# A helical minibinder against a winged helix-turn-helix regulator

On its target, a winged helix-turn-helix transcriptional regulator from Thermoprotei, this two-helix binder covers a surface assembled from both ends of the chain. Helices, loops and strands there present a mixture of nonpolar patches, charged side chains and exposed backbone.

Target sequence: MSSLGIYIIDQGLSAEERVLSYLRVNPGATPREIADALGMSLTSVRIAINRLRELGQVIRSSRGGYVVRVSQDAVFNDYVHSTTQHPVSNDLLKIIDELVSKVSSLESRIERLESEVRLIKKSLPKMPTKRSASGDVDKFLSTLRLRGVMSVDEVRGLSLERPLDDYVSSGKVVIVGDLVVCPDFLNSFKSKFPIKVSDINSLSSEEVKLLEALVRTNQVYLFSGVEYRILD

Starting binder sequence: SAELARLQKQVRENERAFARVIRRYQRRADEIQAAGKNAPEKLRELKRAFKREEARFARRKQRLSMEVLRQAIRERDRAQS

A model of the two together, with the target as the first chain:
């Protein structure tokens, strides 16, 4: 009786749906901020967040806030939420627990397969030309290291020794939107977050370009109009 | 600057406006549940409409985030000239 009544009352927009949607528009919000904005108890928000984390839909960001994970499983997660209203809740919870366990197992298998693919890639013959060897001076990489970023259009105007995809897959460059970015430059820039809107005037032209690309690609978000924060 | 402050205020207004949308849709969902008639179909339609609203506000948030950044860049460039 009480569990059926509770499920009926919560069947509209569940606490999880409300919290998830709020975080899509307000990334980085803390449980307290969510509770205040939505008129929910802090306890209800924390329970909803814990359930969303167990489903892999949100991740904790720095400073105690949460962001929605950009995931290809959004359709699956929506289906699971919509079907949790069945009257036989113990059977559904058992199925959900089993699915969560299977997802964890698949994640472990994916990590193992990724490790095996890396080993296979290392053992595969590369193009045997000297121009692809790490010992040669690569003018493209030297230019990129010096500048930090180059646009994809600039890179297209260069005579690359290897296809751009080879540089990406080997970890020698990172693509952010329409920019080709030196990994060391990216990592150094990431250490500057959070970056206040008022402090943008102290960034170099290259850092400003990278910031714009990171915001455009949803890797950086504006927190409450005050500062830019990076995911993870 | 006044223009940057205006944009930052629009970001906060968008955040608050979406919180009100969430509360409004929850109240409408409660009304549909209480009425009972055709509740599952009406709730599915409500959730589809809510997802359209969410997408609208998320796009506006992204656009405002870029406008704040671009305005800050313009002011930076002006100050350095």
């Amino acid at each position: 009786m009480s569990s059926l009544g509770i499920y009926i009352i919560d069947q509209g927009l569940s606490a999880e749906e409300r919290v998830l949607s709020y975080l899509r528009v307000n990334p980085g919000a803390t449980p307290r901020e969510i509770a205040d904005a939505l008129g929910m108890s802090l306890t209800s928000v924390r329970i909803a967040i814990n359930r969303l984390r167990e489903l892999g839909q949100v991740i904790r960001s720095s400073r105690g806030g949460y962001v929605v994970r950009v995931s290809q499983d959004a359709v699956f997660n929506d289906y699971v939420h919509s079907t949790t209203q069945h009257p036989v809740s113990n059977d559904l919870l058992k199925i959900i627990d089993e699915l969560v366990s299977k997802v964890s197992s698949l994640e472990s298998r994916i990590e193992r397969l990724e490790s095996e693919v890396r080993l296979i890639k290392k053992s595969l013959p590369k193009m045997p030309t000297k121009r692809s060897a790490s010992g040669d001076v690569d003018k493209f990489l030297s230019t990129l290291r010096l500048r930090g970023v180059m646009s994809v259009d600039e890179v297209r105007g260069l005579s690359l020794e290897r296809p751009l995809d080879d540089y990406v897959s080997s970890g020698k460059v990172v693509i952010v939107g329409d920019l080709v970015v030196c990994p060391d430059f990216l990592n150094s820039f990431k250490s500057k977050f959070p970056i206040k809107v008022s402090d943008i005037n102290s960034l170099s032209s290259e850092e400003v370009k990278l910031l714009e690309a990171l915001v455009r690609t949803n890797q950086v978000y504006l927190f409450s109009g005050v500062e830019y924060r990076i995911l993870d | 600057s006044a223009e940057l402050a205006r944009l930052q205020k629009q970001v906060r207004e968008n955040e608050r406006a979406f919180a009100r949308v969430i509360r409004r849709y929850q109240r409408r969902a409660d009304e549909i549940q209480a009425a009972g008639k055709n509740a599952p179909e009406k709730l599915r339609e409500l959730k589809r409409a809510f997802k359209r609203e969410e997408a609208r506000f998320a796009r506006r948030k992204q656009r405002l985030s870029m406008e704040v950044l671009r305005q800050a860049i313009r002011e930076r460039d002006r100050a350095q000239s």

The binder's first helix lies mainly against target residues 11–38 and reaches the loop around G225. Its second helix runs from target E17 and R24 to the region between V197 and Y228.

Every structure and effect described here comes from a computer model's assessment of the interface, and none is measured. Each mutant is compared with the parent sequence, meaning the best design up to that point.

## E54V

Binder E54, in the second helix, forms a hydrogen bond with target S21 and a salt bridge with R24. Replacing it with valine is predicted to be harmless, but offers no gain and is not kept. Valine makes no steady target contact, which suggests that these polar bonds contribute little overall, perhaps because water competes for them.

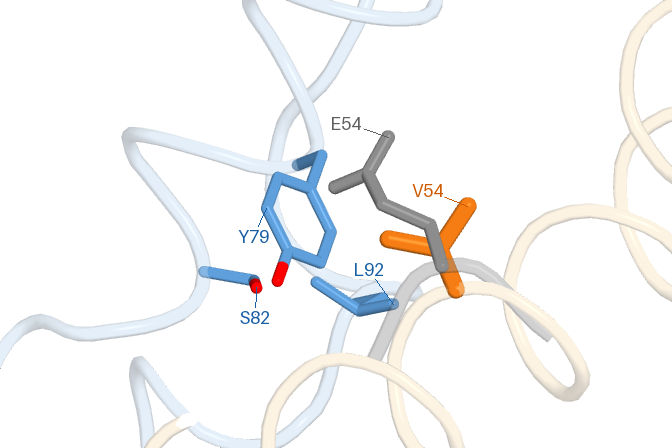
E54V near target Y79, S82 and L92 (blue), with the old side chain gray, the new one orange and the old binder laid onto the new pose. These views use one predicted model apiece and draw its polar contacts as dashes; the discussion ignores those that don't recur across predictions.

## R76I

Near the end of the second helix, binder R76 rests against target N201 and V208 and hydrogen-bonds to the backbone of L203. With isoleucine here, predicted affinity falls. The new side chain touches I200 and N201 but reaches neither V208 nor L203, so arginine's length and hydrogen-bond donors probably matter.

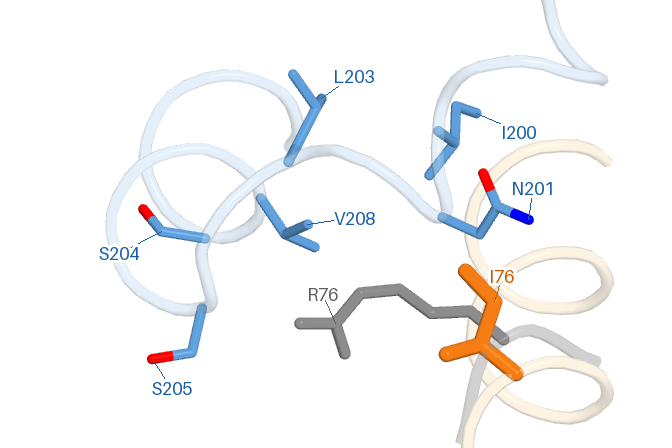
R76I beside target I200, N201, L203 and V208.

## L69P

Binder L69, in the second helix, sits among target L211, E212, V215 and Y228, and its backbone hydrogen-bonds to Y228. Proline is predicted to diminish binding. It contacts only I200 and L211, and likely fills the site poorly while straining the helix.

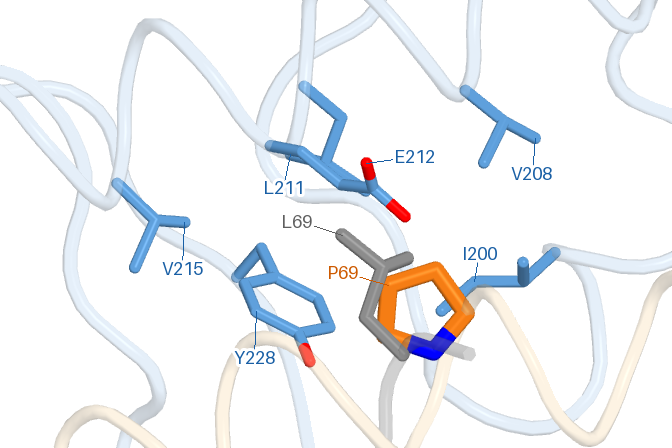
L69P among target I200, L211, V215 and Y228.

## L69D

This mutant puts aspartate in place of the same leucine, next to target L211 and V215. Predicted affinity falls sharply. The binder can no longer be placed with confidence, so its contacts are unknown. A negative charge in a largely nonpolar site, close to target E212, is a plausible cause.

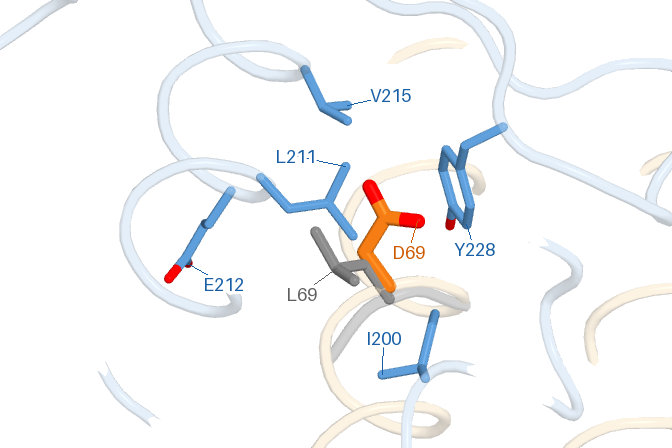
L69D laid onto the parent's pose, with target L211, E212, V215 and Y228.

## I73E

One turn farther along, binder I73 leans on target V208. The edit to glutamate is predicted to be harmful. E73 still touches V208 but lies near target E212, and binder L69 shifts its contact from V215 to I200. Repulsion between the two carboxylates may account for the loss.

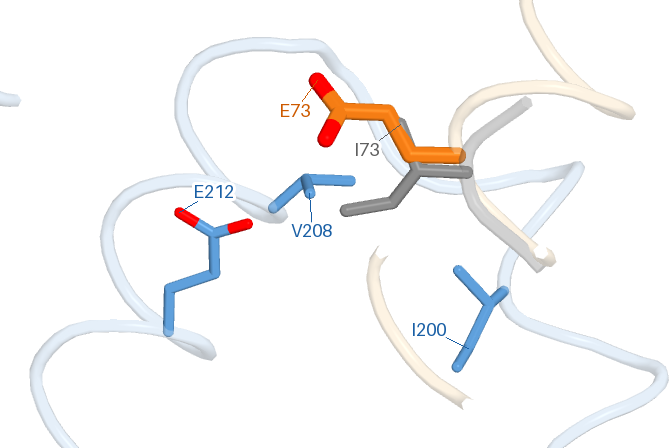
I73E with target I200, V208 and E212.

## M66F

Binder M66, in the second helix, lies across target E212, V215 and R216. Phenylalanine leaves predicted affinity about the same, and methionine stays. The ring keeps V215 and R216 while losing E212, so either large nonpolar side chain seems adequate.

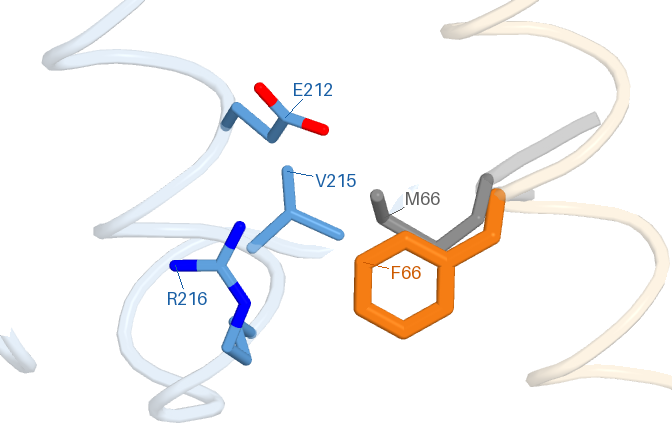
M66F facing target E212, V215 and R216.

## V68F

Binder V68 meets target V197 and L222 from the second helix. Enlarging it to phenylalanine is predicted to be harmless, and the parent sequence stands. The ring adds target Y228, but binder L4 loses V197, among other small rearrangements. The gains and losses may simply cancel.

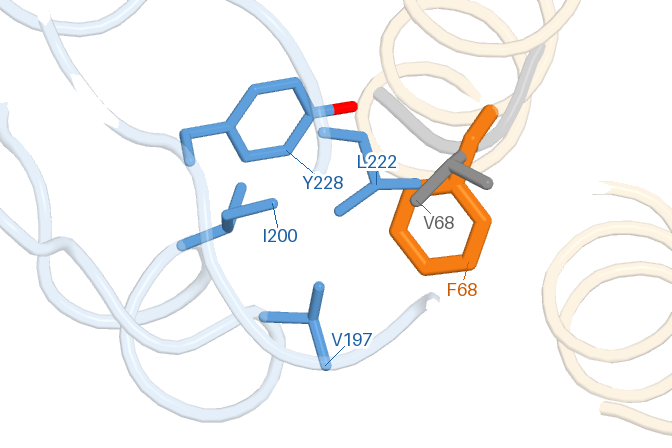
V68F with target V197, I200, L222 and Y228.

## S65P

Binder S65, within the second helix, touches target L222 and hydrogen-bonds through its backbone to Y228. With proline, predicted affinity decreases. Both local contacts survive, but the pose shifts: binder F18 and I22 lose target Y22, and I22 also loses L38. Proline probably distorts its helix enough to displace the other one.

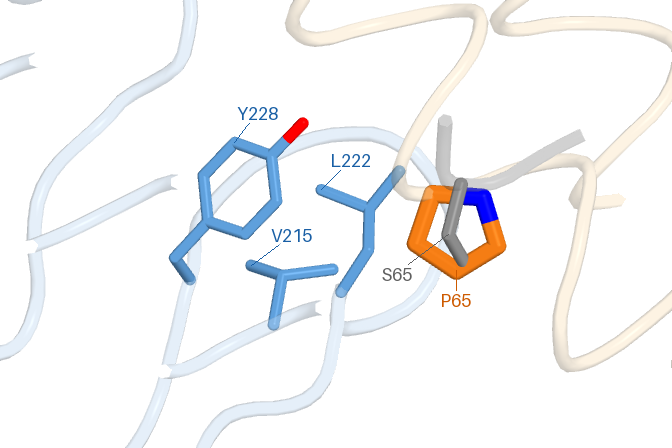
S65P near target V215, L222 and Y228, with the old binder laid onto the new pose.

## F18N

In the first helix, binder F18 covers target S21, Y22 and V25. Predicted affinity hardly changes with asparagine, which is not adopted. N18 keeps V25 and forms a hydrogen bond with target N26, possibly compensating for the lost aromatic packing.

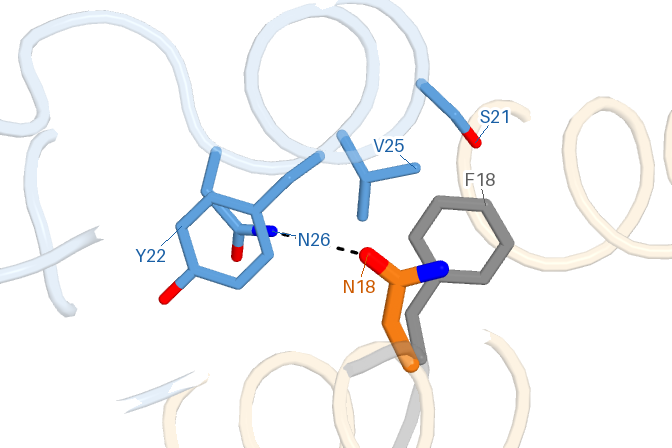
F18N beside target S21, Y22, V25 and N26.

## L69S

Serine here replaces the binder leucine that contacts target L211, E212, V215 and Y228. The edit is predicted to diminish binding. Only a hydrogen bond to Y228 remains at this position. Taken with proline and aspartate, this points to a need for nonpolar bulk on a regular helix.

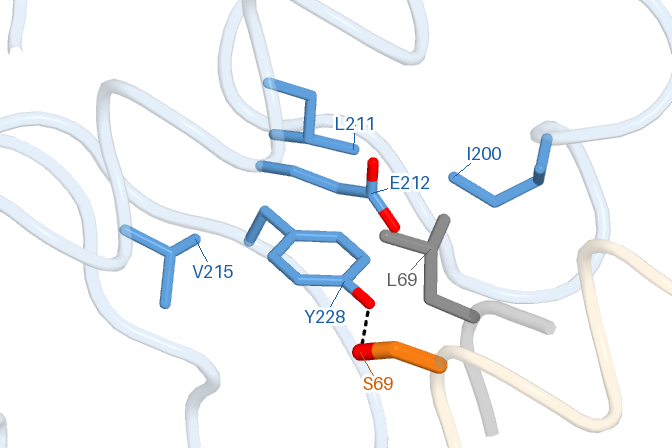
L69S among target L211, E212, V215 and Y228.

## K9E

Binder K9, early in the first helix, has no lasting contact with the target. Reversing its charge with glutamate is predicted to boost binding, and K9E enters the parent sequence. E9 has no steady partner either. Elsewhere, binder R12 engages target S224 and its backbone, and binder A58 meets V25, while binder E15, K61 and S65 each give up a contact. These changes do not clearly explain the gain, which is presumably indirect.

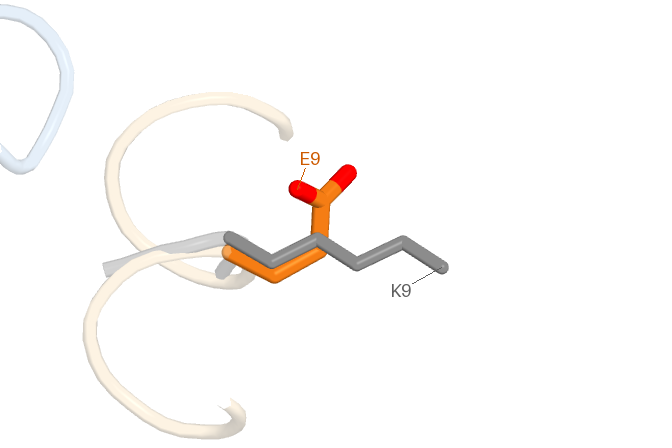
K9E, with no target residue close enough to be drawn.

## R76F

In the new parent sequence, binder R76 touches target I200, N201 and V208 and bonds to the L203 backbone. Phenylalanine is predicted to be very harmful. It retains only N201, and binder L69 trades V215 for I200. Bulk alone apparently cannot replace a flexible chain with a polar tip.

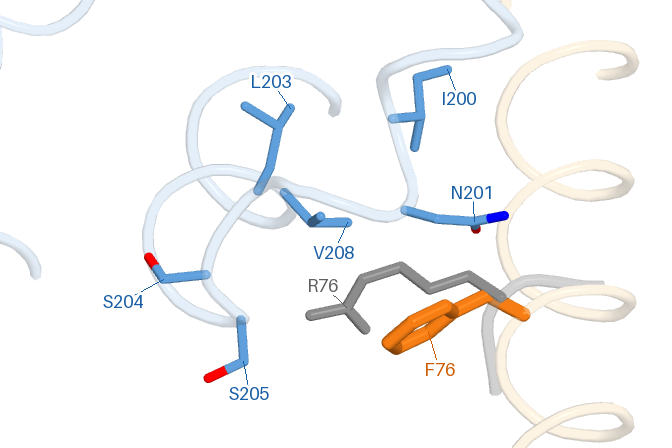
R76F with target I200, N201, L203 and V208.

## R76Y

Tyrosine replaces the same arginine, which spans target I200 to V208. Predicted affinity decreases steeply. Again only N201 is touched. Although the hydroxyl can donate a hydrogen bond, it makes none to L203, perhaps because the rigid ring cannot aim it there.

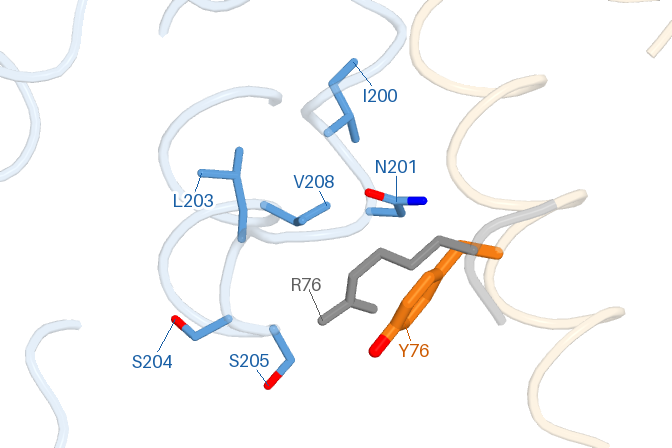
R76Y beside target N201, L203 and V208.

## R76E

This edit puts glutamate where binder R76 bonds to the backbone of target L203. It is predicted to diminish binding greatly. E76 likewise holds only N201, and a carboxylate cannot donate to a backbone carbonyl. Every replacement tried here loses both L203 and V208, so their separate contributions cannot be told apart.

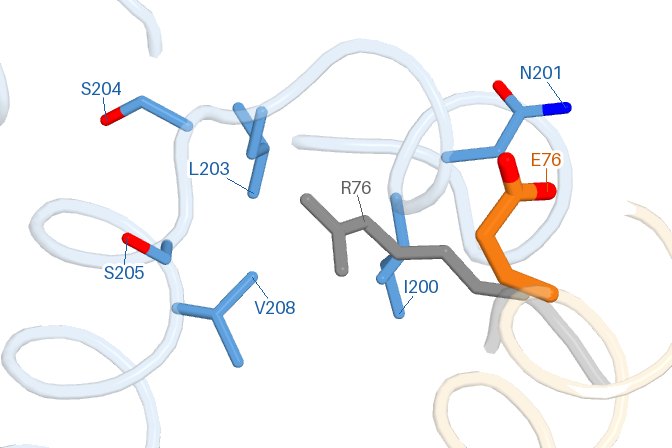
R76E near target N201, L203, S204 and V208.

## P40M

Binder P40 lies at the start of the second helix, without a steady target partner. Methionine is predicted to be severely harmful. No reliable pose emerges, so contacts cannot explain the result. Proline suits the first turn of a helix and may help set the bend that aligns the two helices.

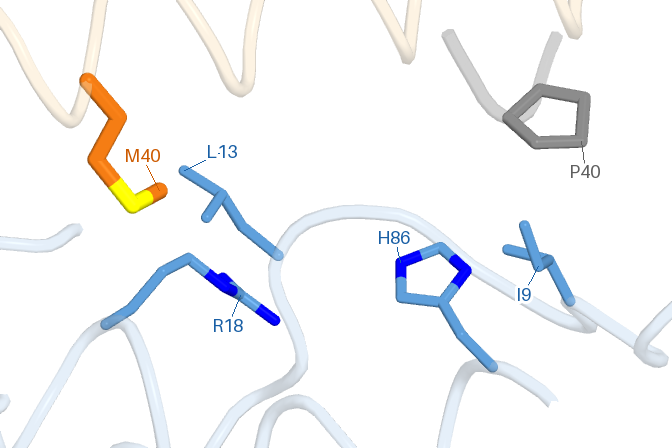
P40M laid onto the parent's pose, with target I9, L13, R18 and H86.

## K47R

Binder K47, in the second helix, forms a salt bridge with target E17. Arginine is predicted to be harmless, and lysine is retained. R47 preserves the bridge and adds a hydrogen bond to the backbone of target G12, which appears to be worth little.

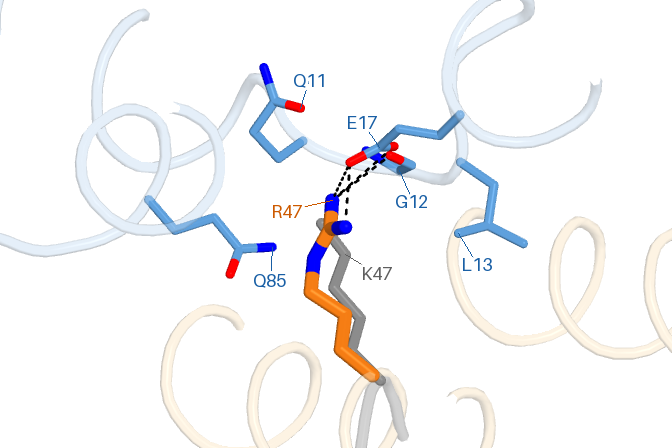
K47R with target G12, L13 and E17.

## E15G

Binder E15, in the first helix, hydrogen-bonds to the backbone of target S224. With glycine in its place, predicted affinity rises greatly, and the edit is kept. G15 only grazes target Y22, V25 and N26. Farther along the helix, binder A19 picks up target Y22, I22 picks up S21 and R23 picks up L38, while the second helix sheds some contacts around target R24 to N26. Glycine usually destabilizes a helix, so the likely benefit is that removing a charged side chain lets this one settle closer.

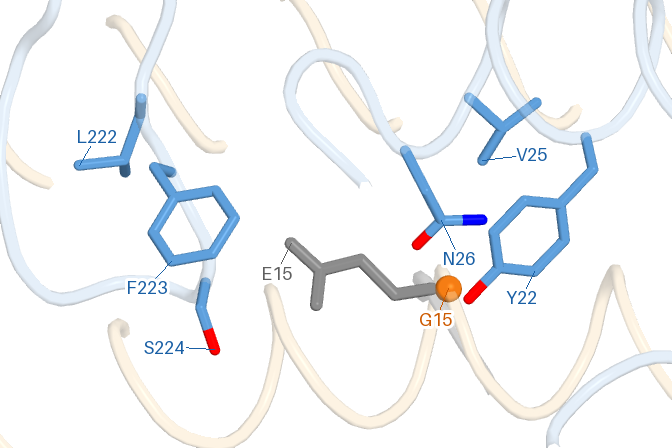
E15G facing target Y22, V25, N26 and S224.

## The design with K9E and E15G

The best design carries K9E and E15G, and its predicted affinity is far higher than that of the start. Its interface is modelled with confidence.

Final binder sequence: SAELARLQEQVRENGRAFARVIRRYQRRADEIQAAGKNAPEKLRELKRAFKREEARFARRKQRLSMEVLRQAIRERDRAQS

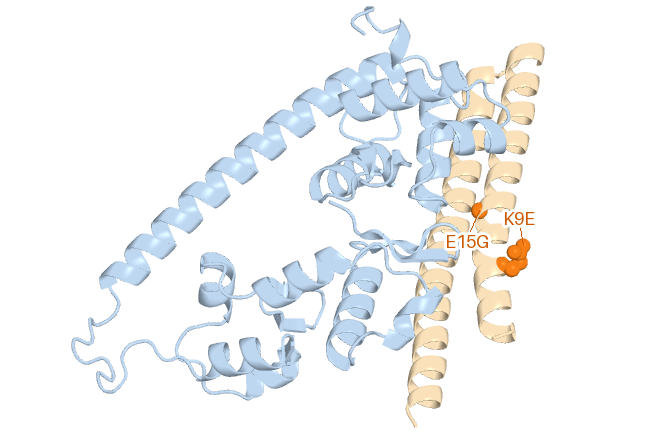
The final complex, with the target pale blue, the binder pale orange and the edits K9E and E15G as orange spheres.

## What this target wants from a binder

The predictions place most weight on the later part of the second helix. They favor leucine at binder position 69 for the nonpolar site around target L211, isoleucine over glutamate at 73, and arginine at 76 to lie along target V208 and reach the L203 backbone. In the first helix they favor glycine over glutamate at 15, and glutamate over lysine at 9, which makes no steady contact.

Binder positions 18, 47, 54, 66 and 68 each tolerate the one substitution tried, so a visible contact need not be an essential one. The predictions disfavor short polar residues at 69, acidic residues near target E212, and branched, aromatic or acidic replacements at 76. Proline depends on its setting: it is disfavored within the helix at 65 and 69, but preferred to methionine at 40, where the helix begins.